# Side-chain replacements in a minibinder for a MerR family regulator

The target is a MerR family transcriptional regulator from Rhodobacterales.

Target sequence: MSRYYSEEQLINAISRLTRQRLTRYLEHDFITPAHSEHGPRYGMADLTRLELICDLSDQFDLQDDAMGVVLSLIDQLHGVRAELRALMQVIDAQPDPQRRQIIAALKSRLG

Starting binder: EEEAEERRLFRRKAARYTDDPDLRERLAQAFMLGFRDLIATLRPPFRRLDPDDDDDTPEEEAENERITRRLARRIFLRVLERAYEEERERRRRR

A model of the two together, with the target as the first chain:
């Protein structure tokens, strides 16, 4: 069952998140909550993303524009890694001669 | 040694974004984190693709690692360039 959080509930749930931090993240479009008659609503994916943003900010002390680049990078890497795992599963399903041929070709192109 | 080369590369990439040396270093560290995660994704499946190497020699292990890192570098740099493009586009819309 999906749970939605209000702004106050988010701040209470994430100890590192302050109202000031949340306001900044919204201004920079680092997070895009759903909207309802009762204002913005935040789901579990938003909570997870806010925890990531806080962790990155604390670990690297990034200004807001630099944070935008890093978040875009992480988002795109997530998609690329999922596609690579799917590709590896297809290769794993090949008979041994085909798998060995693929490996040899990859080593040749990257060598 | 390879990590040192990669760190220098990512400092150069960060320098395209900012002249602030402290921010440049912090960005490079963030890039290294994402790069390490990509290597981890590529390393196990790549080794599984070569079943004849049940017992890799140290030289074979080093070769596999070099290939993995080279592939990761190619992918990561494309993704990083797209991230820069997205940030530039975001700024233009404001």
């Amino acid at each position: 069952m999906s749970r939605y959080y209000s702004e106050e509930q988010l701040i209470n749930a994430i100890s590192r998140l302050t109202r000031q931090r949340l306001t900044r993240y919204l201004e920079h479009d680092f997070i895009t909550p759903a909207h309802s008659e009762h204002g913005p609503r935040y789901g579990m994916a938003d909570l997870t993303r806010l925890e990531l943003i806080c962790d990155l900010s604390d670990q690297f002390d990034l200004q807001d524009d630099a944070m935008g680049v890093v978040l875009s990078l992480i988002d795109q890497l997530h998609g690329v890694r999922a596609e690579l795992r799917a590709l590896m599963q297809v290769i794993d399903a090949q008979p041994d001669p085909q798998r060995r041929q693929i490996i040899a070709a990859l080593k040749s192109r990257l060598g | 040694e390879e990590e040192a080369e990669e760190r220098r590369l990512f400092r150069r990439k960060a320098a395209r974004y900012t002249d602030d040396p402290d921010l440049r270093e912090r960005l490079a560290q963030a890039f290294m984190l994402g790069f390490r995660d990509l290597i981890a994704t590529l390393r196990p499946p790549f080794r599984r693709l070569d079943p004849d190497d049940d017992d890799d020699t140290p030289e074979e292990e080093a070769e596999n690692e070099r290939i993995t890192r080279r592939l990761a570098r190619r992918i990561f740099l494309r993704v990083l360039e797209r991230a820069y493009e997205e940030e530039r586009e975001r700024r233009r819309r404001r």

The structures and binding effects described here are all inferred by computation, not observed in experiments.

## F31M, L71F and R91M

What do F31M, L71F and R91M do to the starting binder? They are predicted to be strongly deleterious. Originally, Phe31 in helix 2 touches target Leu73, while helix 3's Leu71 meets target Leu110 and Arg91 pairs with target Asp65. The mutant cannot be placed reliably, leaving the cause unclear.

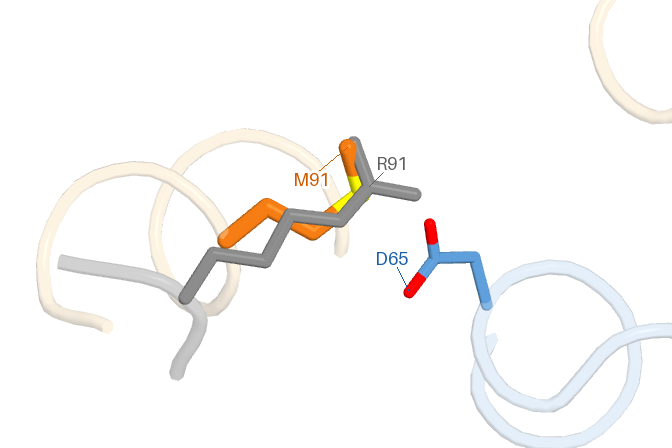
R91M near target Asp65, with the old side chain gray, the new orange and the target's residues blue. Dashes in these pictures mark polar contacts in a single prediction; the text goes by what most predictions agree on, which may be fewer bonds.

## L42V, L49F and I75W

Are the hydrophobic swaps L42V, L49F and I75W tolerated? No, the prediction is strongly deleterious. The original side chains in helices 2 and 3 cover target Leu84, Met88, Ile91 and Ile103. Larger rings might crowd this surface, but no dependable complex emerges to show it.

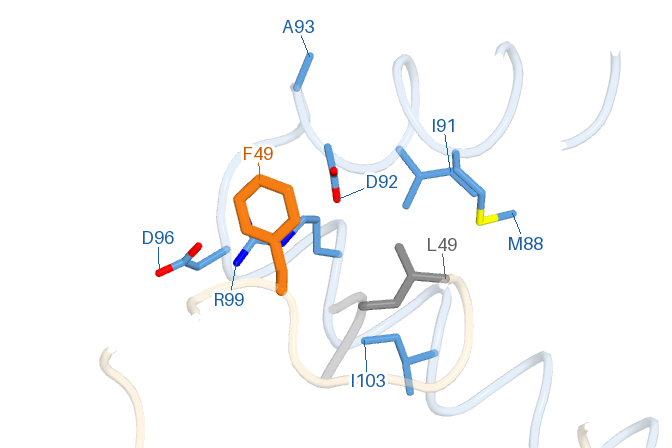
L49F overlaid on the earlier pose, near target Met88, Ile91 and Ile103.

## L49M, D52W and E86N

How do L49M, D52W and E86N fare? The set is predicted to be deleterious. Binder Asn86 preserves a hydrogen bond to target Ser72, but Met49 gives up leucine's hydrophobic contacts, and loop residue 52 loses its salt bridge to target Arg100. Either loss could matter.

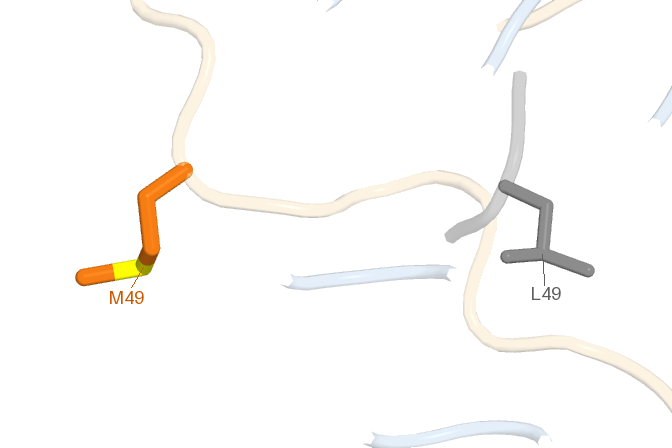
L49M, with the old binder overlaid on the new pose and no target residue close enough to draw.

## L71E and E86W

What follows from L71E and E86W in helix 3? A strongly deleterious effect is predicted, with no reliable binding arrangement. Placing a charge against target Leu110 may be costly, as may replacing the hydrogen-bond partner of target Ser72 with a bulky ring.

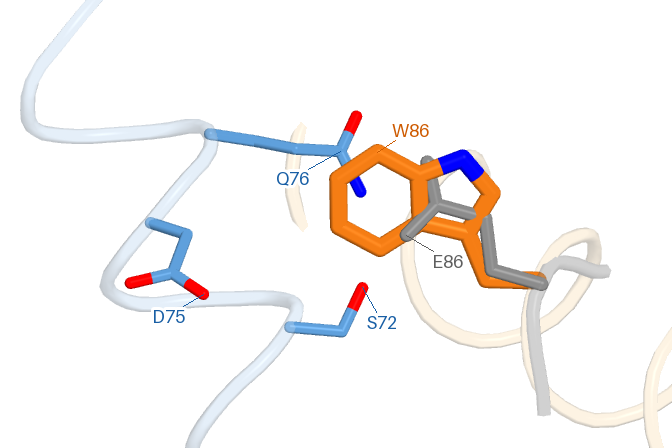
E86W overlaid on the earlier pose, near target Ser72, Asp75 and Gln76.

## Q29R and G34L

How does helix 2 take Q29R and G34L? The pair is predicted to be beneficial, and this mutant becomes the working design. Binder Arg29 rests against target Phe60, as glutamine did. Where Gly34 only grazed target Leu77, Leu34 reaches target Leu73 and Ile74, plausibly filling a hydrophobic gap and steadying the helix.

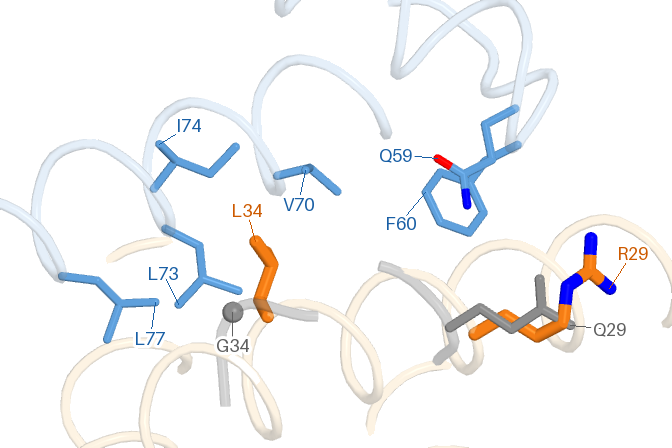
G34L and Q29R with target Phe60, Leu73, Ile74 and Leu77.

## L33Q, E86Y and R94T

Do L33Q, E86Y and R94T improve the working design? No, they are predicted to be deleterious. Binder Gln33 still meets target Phe60, and terminal residue 94 had little contact to lose. Tyr86 forfeits the hydrogen bond to target Ser72, a possible cause.

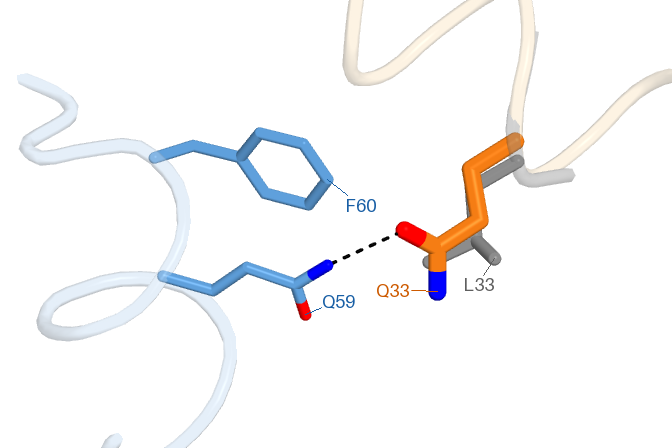
L33Q beside target Gln59 and Phe60.

## A30Y and D50L

What happens with A30Y and D50L? They are predicted to be strongly deleterious. In helix 2, Tyr30 extends beyond target Phe60 to Leu56, Val70 and Ile74, but binder Arg29 leaves Phe60. Loop residue 50 loses its salt bridge to target Lys107. Despite its added contacts, tyrosine may be too large here.

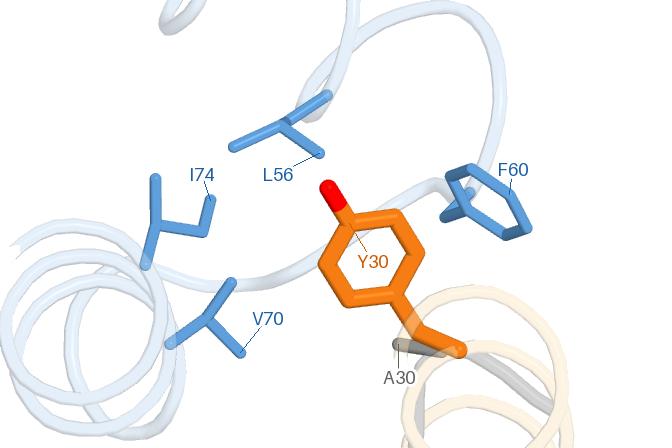
A30Y among target Leu56, Phe60, Val70 and Ile74.

## A30P, L33A and D56E

And A30P with L33A and D56E? This mutant is predicted to be neutral and is not kept. Binder Pro30 touches target Phe60 and Val70, Ala33 largely withdraws from Phe60, and loop residue 56 stays off the interface. Position 30 may suit compact residues.

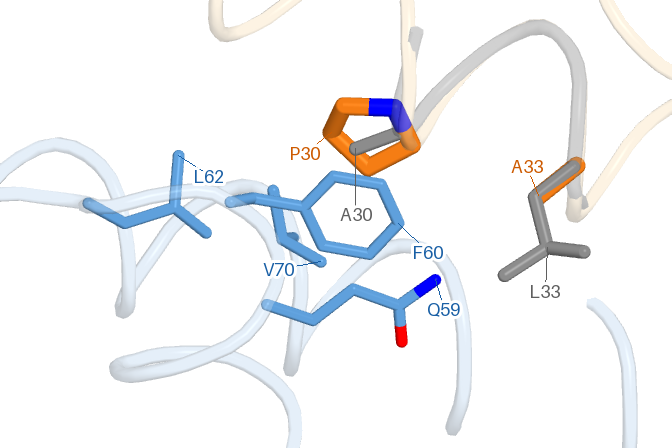
A30P and L33A near target Phe60, Leu62 and Val70.

## L38F, E87Q and R91N

Where do L38F, E87Q and R91N lead? They are predicted to be beneficial, and all join the working design. Phe38 in helix 2 retains leucine's contact with target Leu77. In helix 3, Gln87 and Asn91 both hydrogen-bond to target Asp65, replacing a like-charge encounter and a salt bridge respectively. Relief of Glu87's repulsion may contribute, though it is not tested alone.

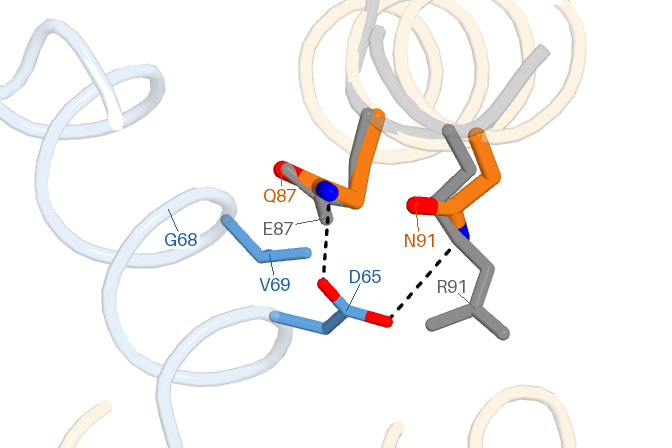
E87Q and R91N with target Asp65, Gly68 and Val69.

## F31M and R48H

Do F31M and R48H in helix 2 make a difference? Their predicted effect is neutral, so neither is adopted. Binder Met31 loses the contact with target Leu73, while residue 48 still only brushes target Asp92. The ring at position 31 appears dispensable in this design.

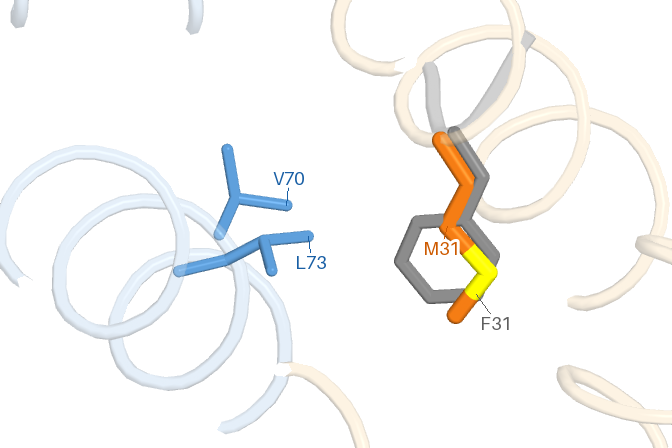
F31M near target Val70 and Leu73.

## P51S, N64T and I67F

What comes of P51S, N64T and I67F? The prediction is neutral, and the working design stands. In helix 3, Phe67 adds contact with target Leu106, perhaps offsetting the hydrogen bond to target Lys107 that Thr64 drops. Loop residue 51 remains peripheral.

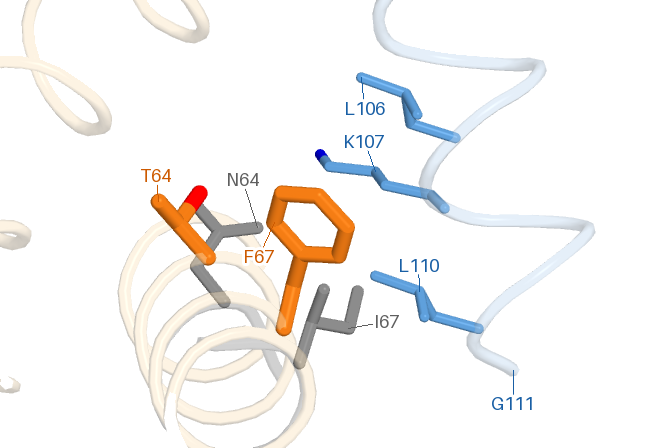
I67F and N64T beside target Leu106, Lys107 and Leu110.

## I67F and V79Q

What if I67F comes with V79Q? The pair is predicted to be neutral and is set aside. Binder Phe67 again reaches target Leu106. Gln79 in helix 3 trades target Leu73 for Val80 and hydrogen-bonds to target Gln76. Losses at binder Leu49 and Asp50 may balance these gains.

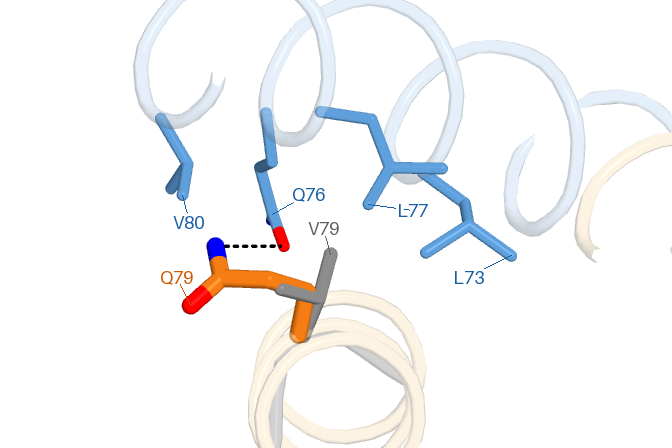
V79Q with target Leu73, Gln76, Leu77 and Val80.

## T41D and V79Q

How does V79Q do alongside T41D? This too is predicted to be neutral, leaving the working design unchanged. Binder Gln79 lies against target Gln76, Leu77 and Val80 without the hydrogen bond. Asp41 in helix 2 loosens threonine's contact with target Arg81, forming no salt bridge despite the opposite charges.

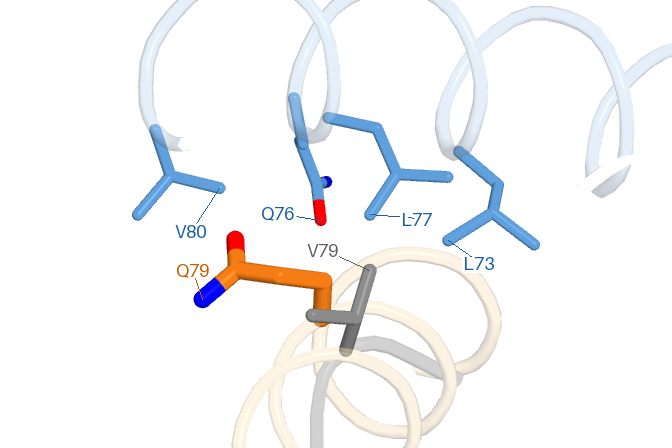
V79Q near target Leu73, Gln76, Leu77 and Val80.

## D50A and N91R

What about the charge changes D50A and N91R? They are predicted to be neutral and are not retained. Binder Ala50 loses the salt bridge to target Lys107, while Arg91 turns a hydrogen bond with target Asp65 into a salt bridge. The Lys107 bridge thus seems expendable, casting more suspicion on tyrosine in the A30Y mutant.

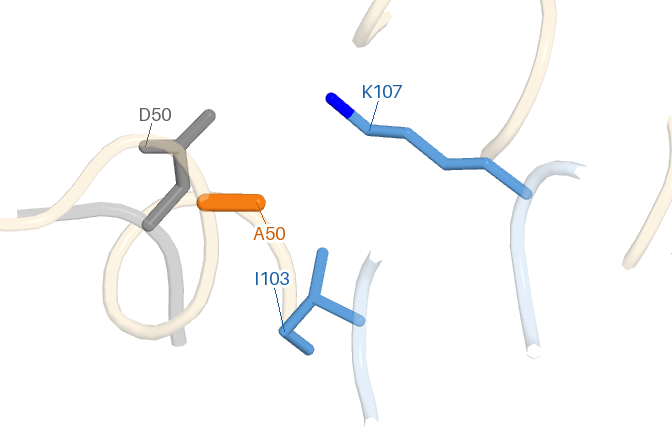
D50A near target Ile103 and Lys107.

## L49A and L80I

How does the binder respond to L49A and L80I? A neutral effect is predicted, and neither carries forward. Ile80 in helix 3 keeps contact with target Leu73, but Ala49 cannot reach target Met88, Ile91 or Ile103. New contacts may compensate, including binder Phe38 with target Val80 and binder Leu42 with target Leu84.

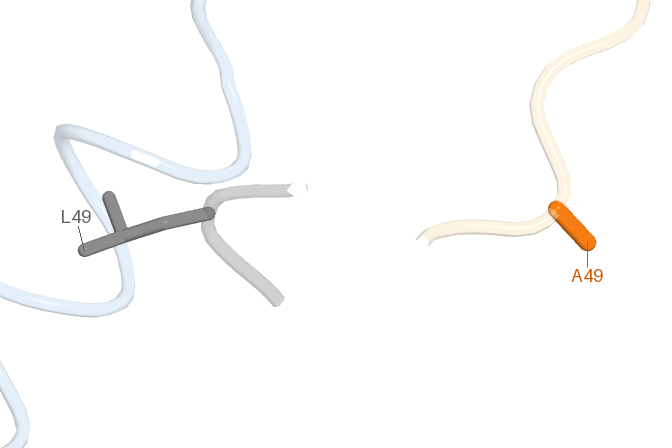
L49A, with the old binder overlaid on the new pose and no target residue within drawing range.

## R26W and L34F

Can helix 2 accommodate R26W and L34F? They are predicted to be strongly deleterious, and the mutant has no trustworthy placement. Tryptophan is unlikely to reproduce binder Arg26's hydrogen bonds to the backbone of target Phe60 and Asp61. Phenylalanine may also overfill the space beside target Leu73 and Ile74.

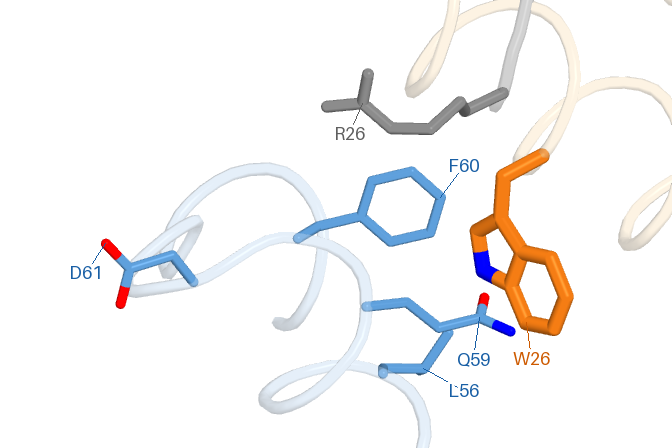
R26W near target Leu56, Phe60 and Asp61.

## Y17H, L33D and R82N

What is the effect of Y17H, L33D and R82N? It is predicted to be neutral, so the working design stays. His17 in helix 1 preserves a hydrogen bond to target Ala66's backbone, though not Asp65's, which may suffice. Binder Asp33 still touches target Phe60, while Asn82 in helix 3 loses its bond to target Gln76.

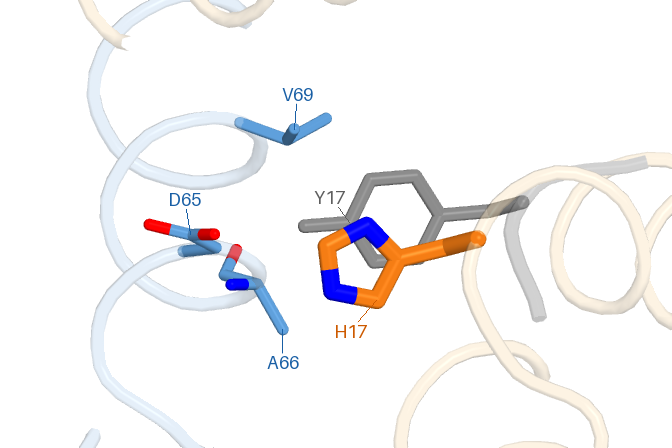
Y17H with target Asp65, Ala66 and Val69.

## L27Y, L33D and L42Y

Do L27Y, L33D and L42Y suit helix 2? The combination is predicted to be deleterious. Binder Tyr27 adds hydrogen bonds to target Gln63, Tyr42 settles against target Leu84, and Asp33 stays on target Phe60. However, binder Tyr17 loses its bonds to the target backbone, suggesting that added bulk disturbs the fit.

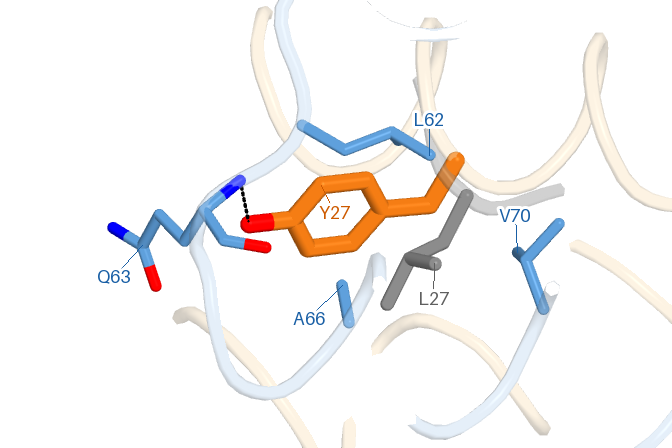
L27Y beside target Leu62, Gln63 and Ala66.

## R26Y and N64Y

How do R26Y and N64Y turn out? They are predicted to be strongly deleterious. Both exchange hydrogen bonds for nonpolar contact, Tyr26 with target Leu56 and Phe60, and Tyr64 with target Ile103. Binder Tyr17 also loses its bonds to the target backbone. Since the mutant containing N64T tolerates losing Asn64's bond, removing Arg26 is the likelier cause.

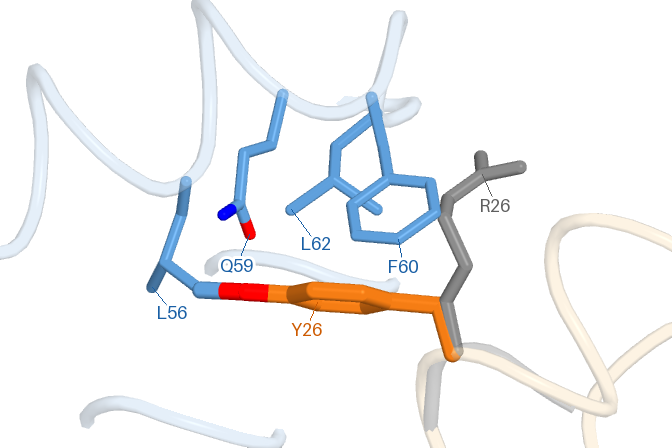
R26Y near target Leu56, Phe60 and Leu62, with the old binder overlaid on the new pose.

## What this target wants from a binder

The best design carries Q29R, G34L, L38F, E87Q and R91N. Together they are predicted to be strongly beneficial relative to the start, with a confidently modelled interface.

Final binder: EEEAEERRLFRRKAARYTDDPDLRERLARAFMLLFRDFIATLRPPFRRLDPDDDDDTPEEEAENERITRRLARRIFLRVLERAYEEQRERNRRR

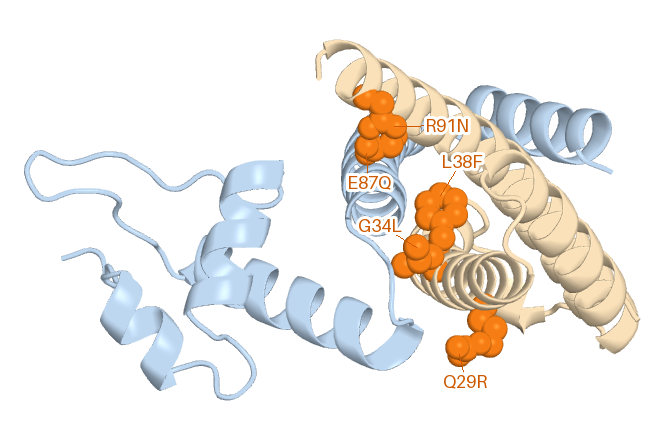
The final complex, with the target pale blue, the binder pale orange and side chains that differ from the start as orange spheres.

The predictions favor hydrophobic coverage of target Leu73, Ile74 and Leu77 by binder Leu34, Phe38, Phe76 and Leu80, extended by binder Leu71 against target Leu110. Around this core they favor hydrogen bonding: binder Arg26 to the backbone of target Phe60 and Asp61, tyrosine or histidine at 17 to the backbone of target Ala66, and Glu86 to target Ser72. Near target Asp65, the preferred combination is an uncharged amide at binder position 87 with asparagine or arginine at 91. Binder positions 31, 33, 50, 67 and 79 appear more forgiving.

The predictions favor keeping binder position 30 compact and disfavor mutants with aromatic rings at 26, 27, 30 or 86, or with Leu71 replaced. Extra contacts bring no predicted gain where existing backbone hydrogen bonds are lost. Because every mutant combines replacements, these preferences for individual positions remain inferences.